Side chains at the interface of a minibinder and ClpS

A phenylalanine, set in a loop just after two aspartates, is the most distinctive residue of this site on ClpS, the bacterial ATP-dependent Clp protease adapter protein. All structures and binding outcomes described here are computed, and none has been measured.

The target sequence is MSGNNDRREDGSLLTRKRSKTRRPSRFKVLLHNDDFTSMEFVVAVLQQIFHMEGGRATQVMLQVHNTGIGVAGIYPHSIAETKVTQVLSAARRSEHPLQCSMEPE

The starting binder, 84 residues long, is MEAEEFKRRLERAVRDAGVVQSDTVRKAKRFLIKVYARRKRYGASEEALKENMAHVIEVLYKKAGRQNANVLKLLRLVYRLVIA

Here is the predicted structure of the unmutated complex.
Amino acid sequence: MSGNNDRREDGSLLTRKRSKTRRPSRFKVLLHNDDFTSMEFVVAVLQQIFHMEGGRATQVMLQVHNTGIGVAGIYPHSIAETKVTQVLSAARRSEHPLQCSMEPE
Amino acid sequence: MEAEEFKRRLERAVRDAGVVQSDTVRKAKRFLIKVYARRKRYGASEEALKENMAHVIEVLYKKAGRQNANVLKLLRLVYRLVIA
């Protein structure tokens, strides 16, 4: 009974074992349309929190308005969490019910 | 409570209370259901969900519920189901 085999796919085996299914490194931050948040506020959020220039911010706001959802940015997990918190805090301070979430890219 | 059960309970409560479902009421109801459903998707604690829902209720009261009795009724039903 010969012993050990060299498994030339050890990187593949380790990856399969360690990855389990998936390990997303980047997350989309999403803004959700509602009928009670002004378009102006959405643009302001995109400019101030996501650092978009005005033309890009307007395009993303229109995407949110017309399709229901828009991608405000893509970040590592901890930064995406911070962005979501910043949006929700800004919405609360300005009395807008704007919702924000994140999901794996 | 799961998002599907919340939706079912709210729809029943709205019918049982005789809430007149104008366009504004329907939009507010649909929005409130979506806000609730996101809690499980994004792992919010029960306390964070309640806090977010309380904020949304307060804003909708200010923007619509003060001037629309049926929106106010809707908001009271949601408060009872989620917060109370």

The binder faces the site with helices 2 and 3. Each candidate carries mutations made to the parent, the best binder so far, which is initially the starting design.

How would L60R+K62S change the interaction with the target? It is predicted to weaken it greatly. In the parent's helix 3, Leu60 rests against target Phe36 and Lys62 forms a salt bridge with target Glu95. The candidate cannot be placed reliably, so its contacts are unknown. Putting a charge beside the aromatic ring and removing an ion pair could both contribute.

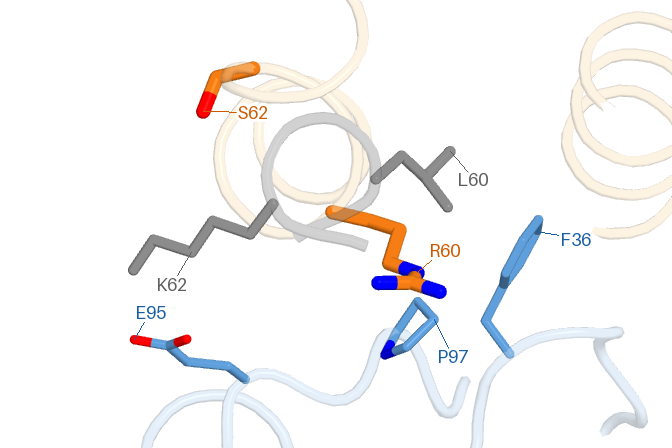
L60R+K62S near target Phe36, Glu95 and Pro97, with old side chains gray, new ones orange and target residues blue. Only one of the repeated predictions is pictured each time, with dashes for its possible hydrogen bonds; the description keeps to bonds found in a majority of the models.

What is the effect of F31W+V56Y on binding? The prediction is strongly unfavourable. The parent's Phe31, on helix 2, lies against target Asp34, Phe36, Pro97 and Gln99, and its Val56 meets the same proline from helix 3. No dependable complex emerges for the candidate, perhaps because two enlarged side chains crowd one patch.

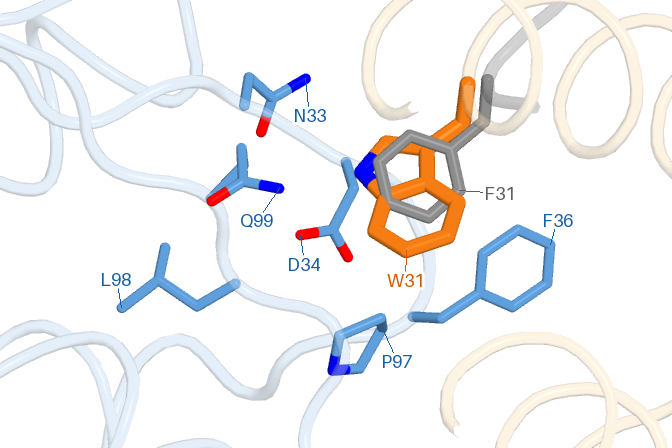
F31W among target Asp34, Phe36, Pro97 and Gln99.

How does E51D change binding? It boosts predicted binding. Binder Glu51, on helix 3, only grazes target Arg92, whereas aspartate forms a salt bridge with it. The charge is unchanged, so the shorter side chain probably positions the carboxylate better. This candidate becomes the parent.

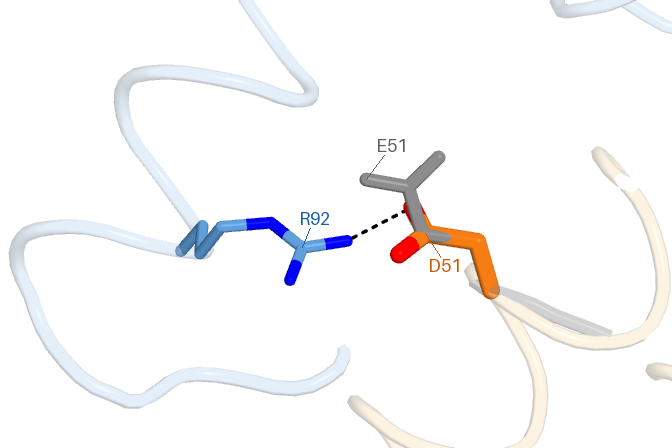
E51D beside target Arg92, with the old binder laid onto the new pose.

What would R39K+V56W do to the interaction? It would weaken it sharply, as modelled. Binder Arg39 skims target Leu88, Gln99 and Cys100, while lysine finds no lasting partner. Tryptophan at binder position 56 reaches beyond target Pro97 to Arg92 and His96, but the binder sits differently, suggesting that the bulky ring displaces it.

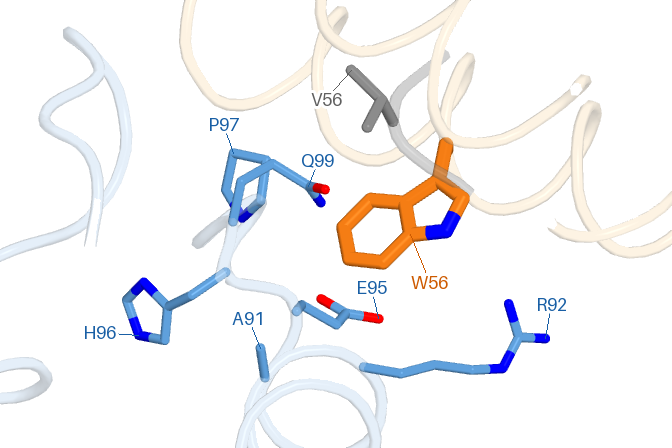
V56W near target Arg92, His96 and Pro97.

How is the effect of F31L+R38I best characterised? As highly favourable: predicted binding improves greatly. Binder Leu31 keeps the contacts with target Asp34, Phe36 and Pro97 but releases Gln99. Binder Ile38 gives up arginine's hydrogen bond to target His32 and lies against both His32 and Gln99. Elsewhere, binder Lys27 gains contact with target Phe36, and binder Lys34 bonds to the backbone of target Asn33. Smaller side chains may let helix 2 settle better, though neither mutation can be credited alone. Both pass into the new parent.

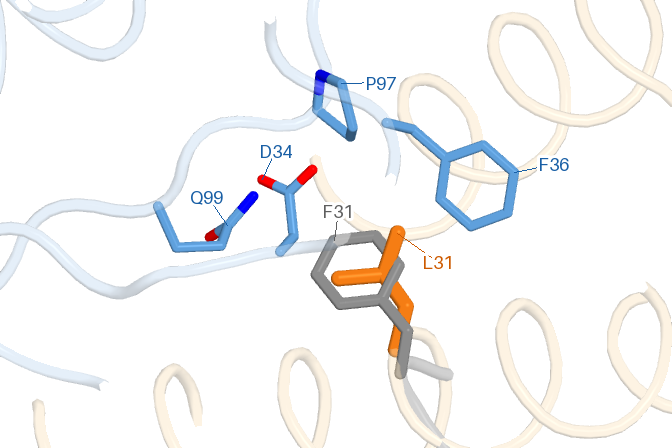
F31L among target Asp34, Phe36, Pro97 and Gln99.

What does L31V+Y42I do to binding? It erodes modelled binding. Binder Val31 still meets target Asp34 and Phe36 but falls short of Pro97. The parent's Tyr42 leans on target Val84 and Met102, whereas isoleucine merely brushes target Ser101. A new contact between binder Ala28 and target Phe36 apparently cannot offset the lost packing.

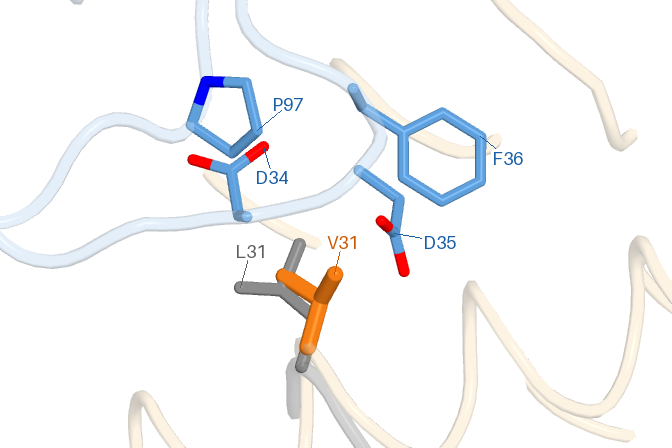
L31V near target Asp34, Phe36 and Pro97.

How would K34I+H55R alter the interaction? It is expected to weaken it severely. Binder Ile34 cannot make lysine's bond to target Asn33. Binder His55 lies against target Arg92 and bonds to the backbone of target His96; arginine loses that bond and brings like charges together. Binder Asp51 also loses its salt bridge, and binder Val56 leaves target Pro97, so the disturbance seems to spread.

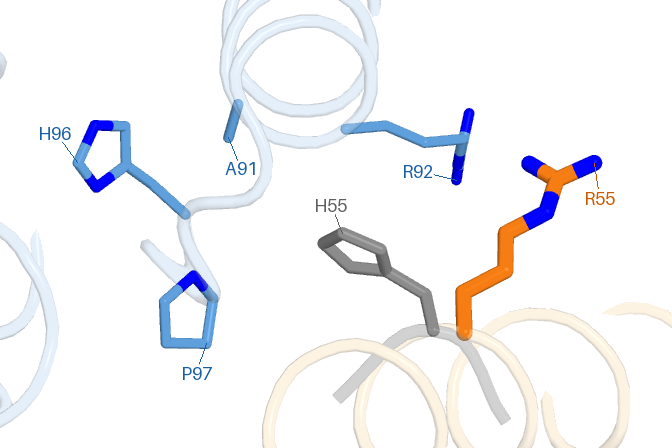
H55R beside target Arg92, His96 and Pro97.

What effect does R41L+H55L have? A very unfavourable one: computed binding suffers badly. Binder Leu41 forfeits arginine's salt bridge with target Glu103. Binder Leu55 still touches target Arg92 but cannot bond to the target backbone, and the bridge from binder Asp51 disappears again. The lost polar contacts are a plausible cause.

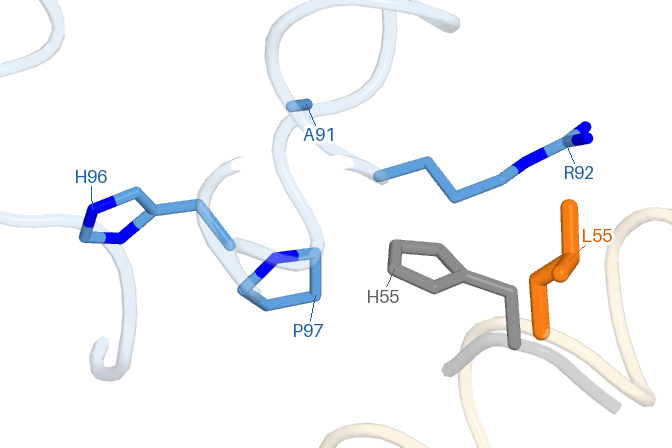
H55L beside target Ala91, Arg92 and His96.

How does binding respond to D51W+V56K? It erodes steeply in the prediction. The parent's Asp51 pairs with target Arg92 and its Val56 covers target Pro97, but the candidate has no trustworthy placement. Removing the acid and pushing a charge against the nonpolar proline ring are both likely liabilities.

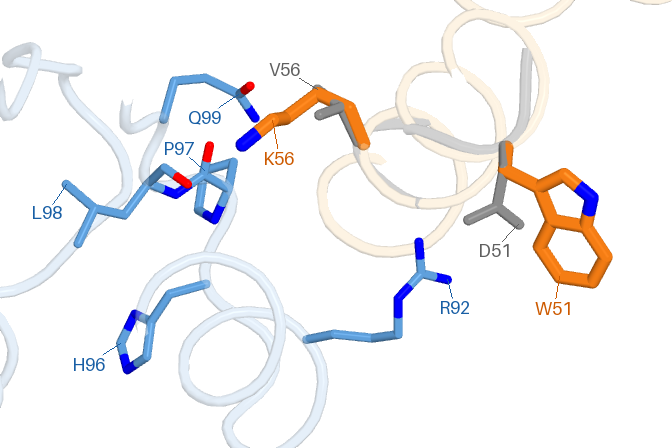
D51W+V56K near target Arg92 and Pro97, with the candidate laid onto the parent's pose.

Would R30H+L60M change the interaction? The prediction is that it likely wouldn't. Binder His30 drops arginine's salt bridge with target Asp35, while binder Met60 takes over leucine's contact with target Phe36. The bridge may be dispensable, unless the flexible, nonpolar methionine compensates for it. The parent stays.

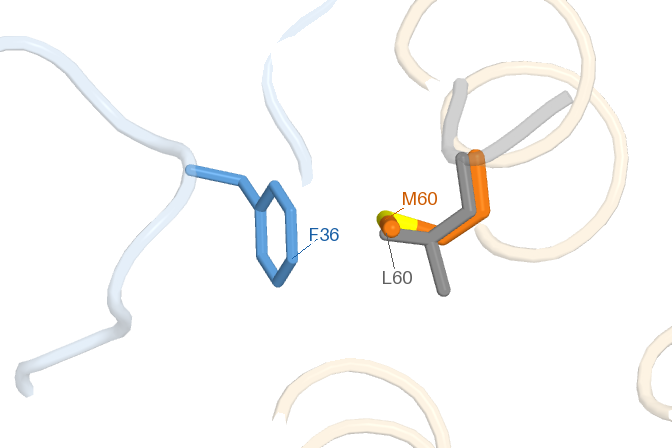
L60M beside target Phe36.

What is the effect of Y42F+L60Y? Predicted binding suffers greatly. Binder Phe42 retains target Val84 and Met102, and binder Tyr60 still meets target Phe36. However, binder Lys27 loses target Asp35 and Phe36, and binder Arg30 loses its salt bridge. The larger ring at position 60 may push that end of helix 2 off the loop, although the mutations are not tested separately.

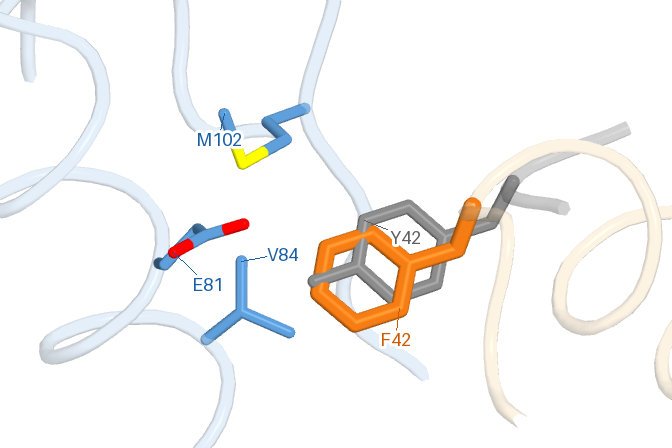
Y42F near target Glu81, Val84 and Met102.

How does K34R+N52Y change binding? It erodes computed binding heavily. Binder Arg34 keeps the charge but misses lysine's bond to target Asn33. Binder Tyr52 trades asparagine's hydrogen bond to target Gln99 for packing against target Leu88, Arg92 and Gln99 and a bond to the backbone of target Leu98. Binder His55 also reaches target Glu95. The added contacts seem to be worth less than the original bonds.

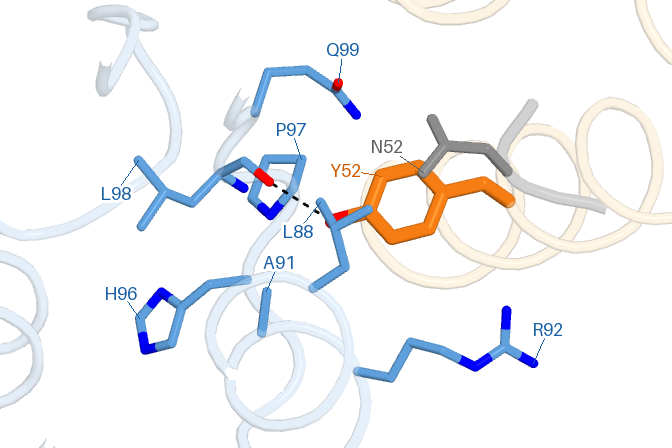
N52Y among target Leu88, Arg92, Leu98 and Gln99.

How would Y42Q+N52Q change the interaction? It is predicted to strengthen it. Binder Gln42 exchanges tyrosine's packing for contact with target Ser101 and a bond to the backbone of target Met102. Binder Gln52, one carbon longer than asparagine, bonds to both Arg92 and Gln99 of the target and rests against the latter. Binder Lys34 also gains target His32. Long amides appear to suit these polar groups, and both mutations are carried forward.

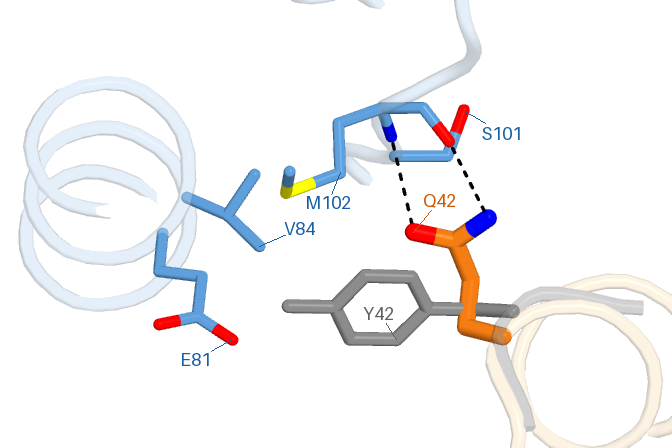
Y42Q near target Val84, Ser101 and Met102.

What effect does V35T+I38S have on binding? An unfavourable one, as modelled. On helix 2, binder Val35 lies against target Gln99, and binder Ile38 against target His32 and Gln99. Threonine hardly reaches that glutamine, and serine only grazes target Ser101. These small hydroxyl-bearing residues probably leave the target's strands poorly covered.

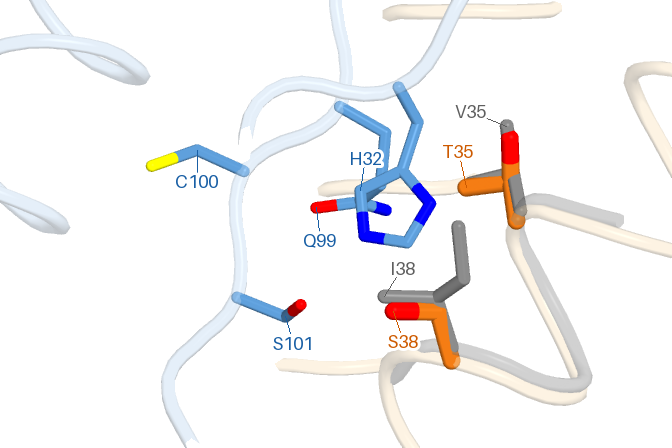
V35T+I38S near target His32, Gln99 and Ser101.

What does H55F do to binding? It leaves predicted binding about as it is. Binder Phe55 lacks histidine's backbone bond but spreads over target Arg92, Glu95 and His96, while binder Gln52 loses its packing against target Gln99. Broader ring contact may balance these losses. The parent keeps its histidine.

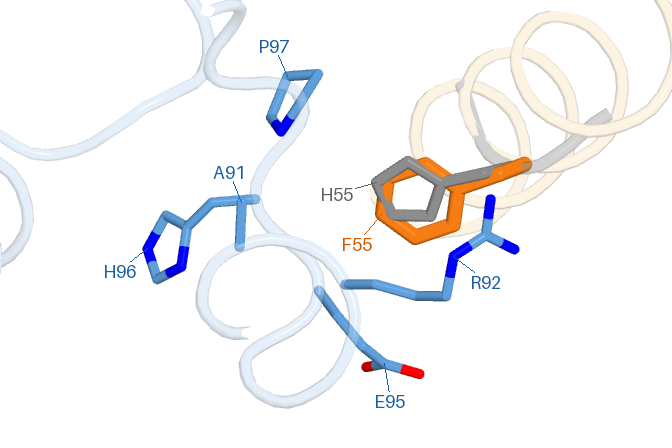
H55F beside target Arg92, Glu95 and His96.

How would K27A affect the interaction? Little change is expected. Alanine at binder position 27 touches target Asp35 and Phe36 as lysine does, and binder Ala28 joins it against the ring. The lysine's charge therefore seems to add little, despite the nearby acid. The mutation is not kept.

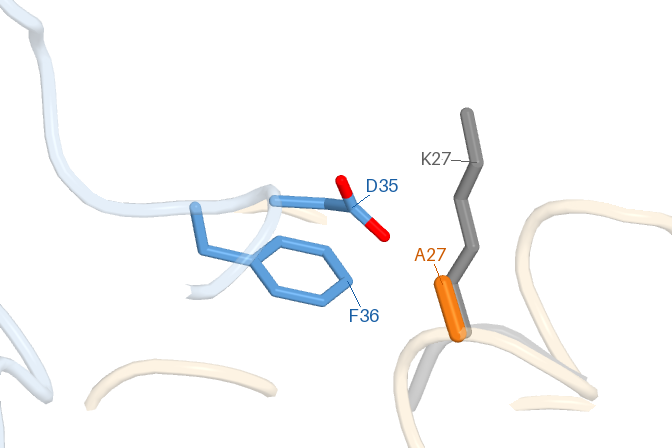
K27A beside target Asp35 and Phe36.

How is the effect of T24V best described? As neutral: modelled binding is essentially unaltered. Binder Thr24 scarcely reaches target Phe36, whereas valine sits against it. The added nonpolar contact brings no clear gain, for reasons the contacts do not reveal, and the parent stands.

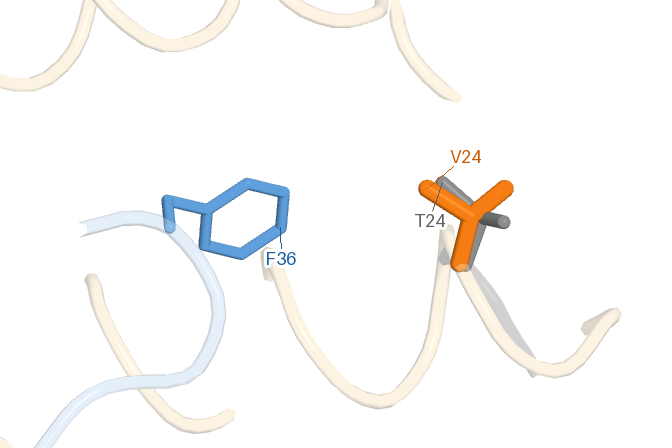
T24V beside target Phe36.

How does R39A+H55Y change binding? It leaves computed binding much the same. Binder Ala39 gives up arginine's bonds to target Gln99 and the backbone of target Cys100. Binder Tyr55 lies against target Arg92 and His96, keeps the backbone bond to the latter and adds one to target Ala91. Binder Ala28 gains target Phe36, while binder Lys34 loses target His32. Gains and losses may cancel, and the parent is retained.

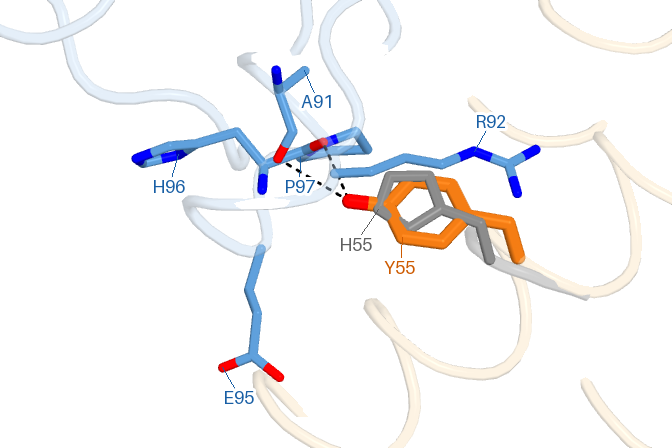
H55Y beside target Ala91, Arg92 and His96.

What would K34T+H55S do to the interaction? It is predicted to weaken it drastically. The parent's Lys34 and His55 bond to the target backbone at Asn33 and His96, respectively. The candidate yields no reliable bound arrangement, possibly because both replacements are too short to reach those loops.

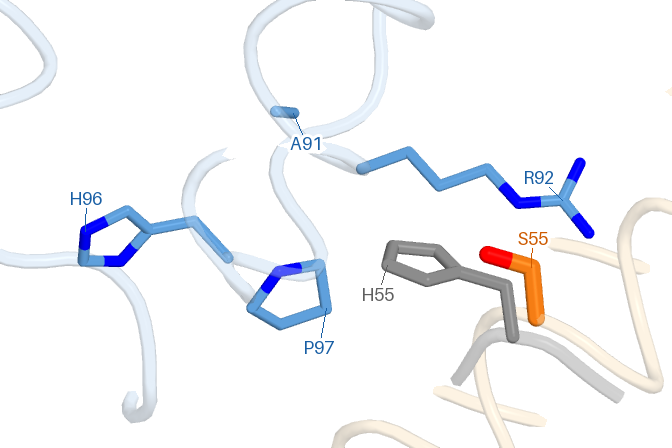
H55S near target Arg92, His96 and Pro97.

The best design overall carries F31L+R38I+Y42Q+E51D+N52Q and is predicted to bind far better than the start, with a confidently modelled interface. Its sequence is MEAEEFKRRLERAVRDAGVVQSDTVRKAKRLLIKVYAIRKRQGASEEALKDQMAHVIEVLYKKAGRQNANVLKLLRLVYRLVIA

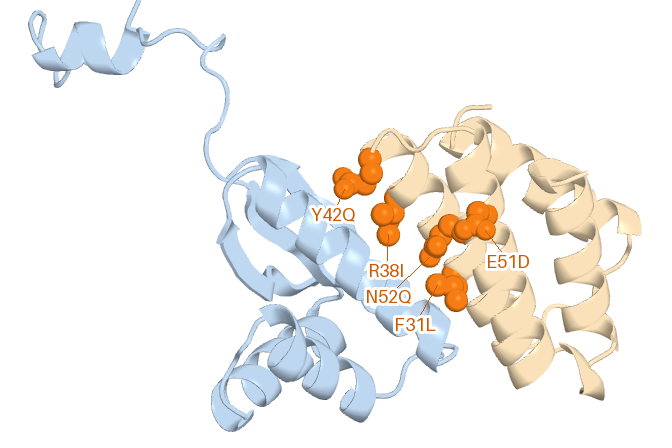
The whole final complex, with the target pale blue, the binder pale orange and side chains that differ from the start as orange spheres.

Around target Phe36 and Pro97, the predictions favour moderately sized nonpolar side chains: binder Leu31, Val56 and Leu60, with Val59 alongside and methionine apparently tolerated at 60. Along the target's strands, they favour binder Val35 and Ile38 over target Gln99 and His32, and binder Gln42 reaching the backbone of target Met102.

Around target Arg92, they favour a short acid at binder position 51, glutamine at 52 and a ring at 55, whether histidine, phenylalanine or tyrosine. Binder Lys34 looks worth keeping for its backbone bond, while binder positions 24, 27, 30 and 39 seem more forgiving.

The predictions disfavour large aromatic or charged residues at binder positions 56 and 60, tryptophan or valine at 31, small polar residues at 35 and 38, bulky rings at 51 and 52, and loss of the ring at 55. Most of these preferences come from paired mutations, so each position's share remains an inference.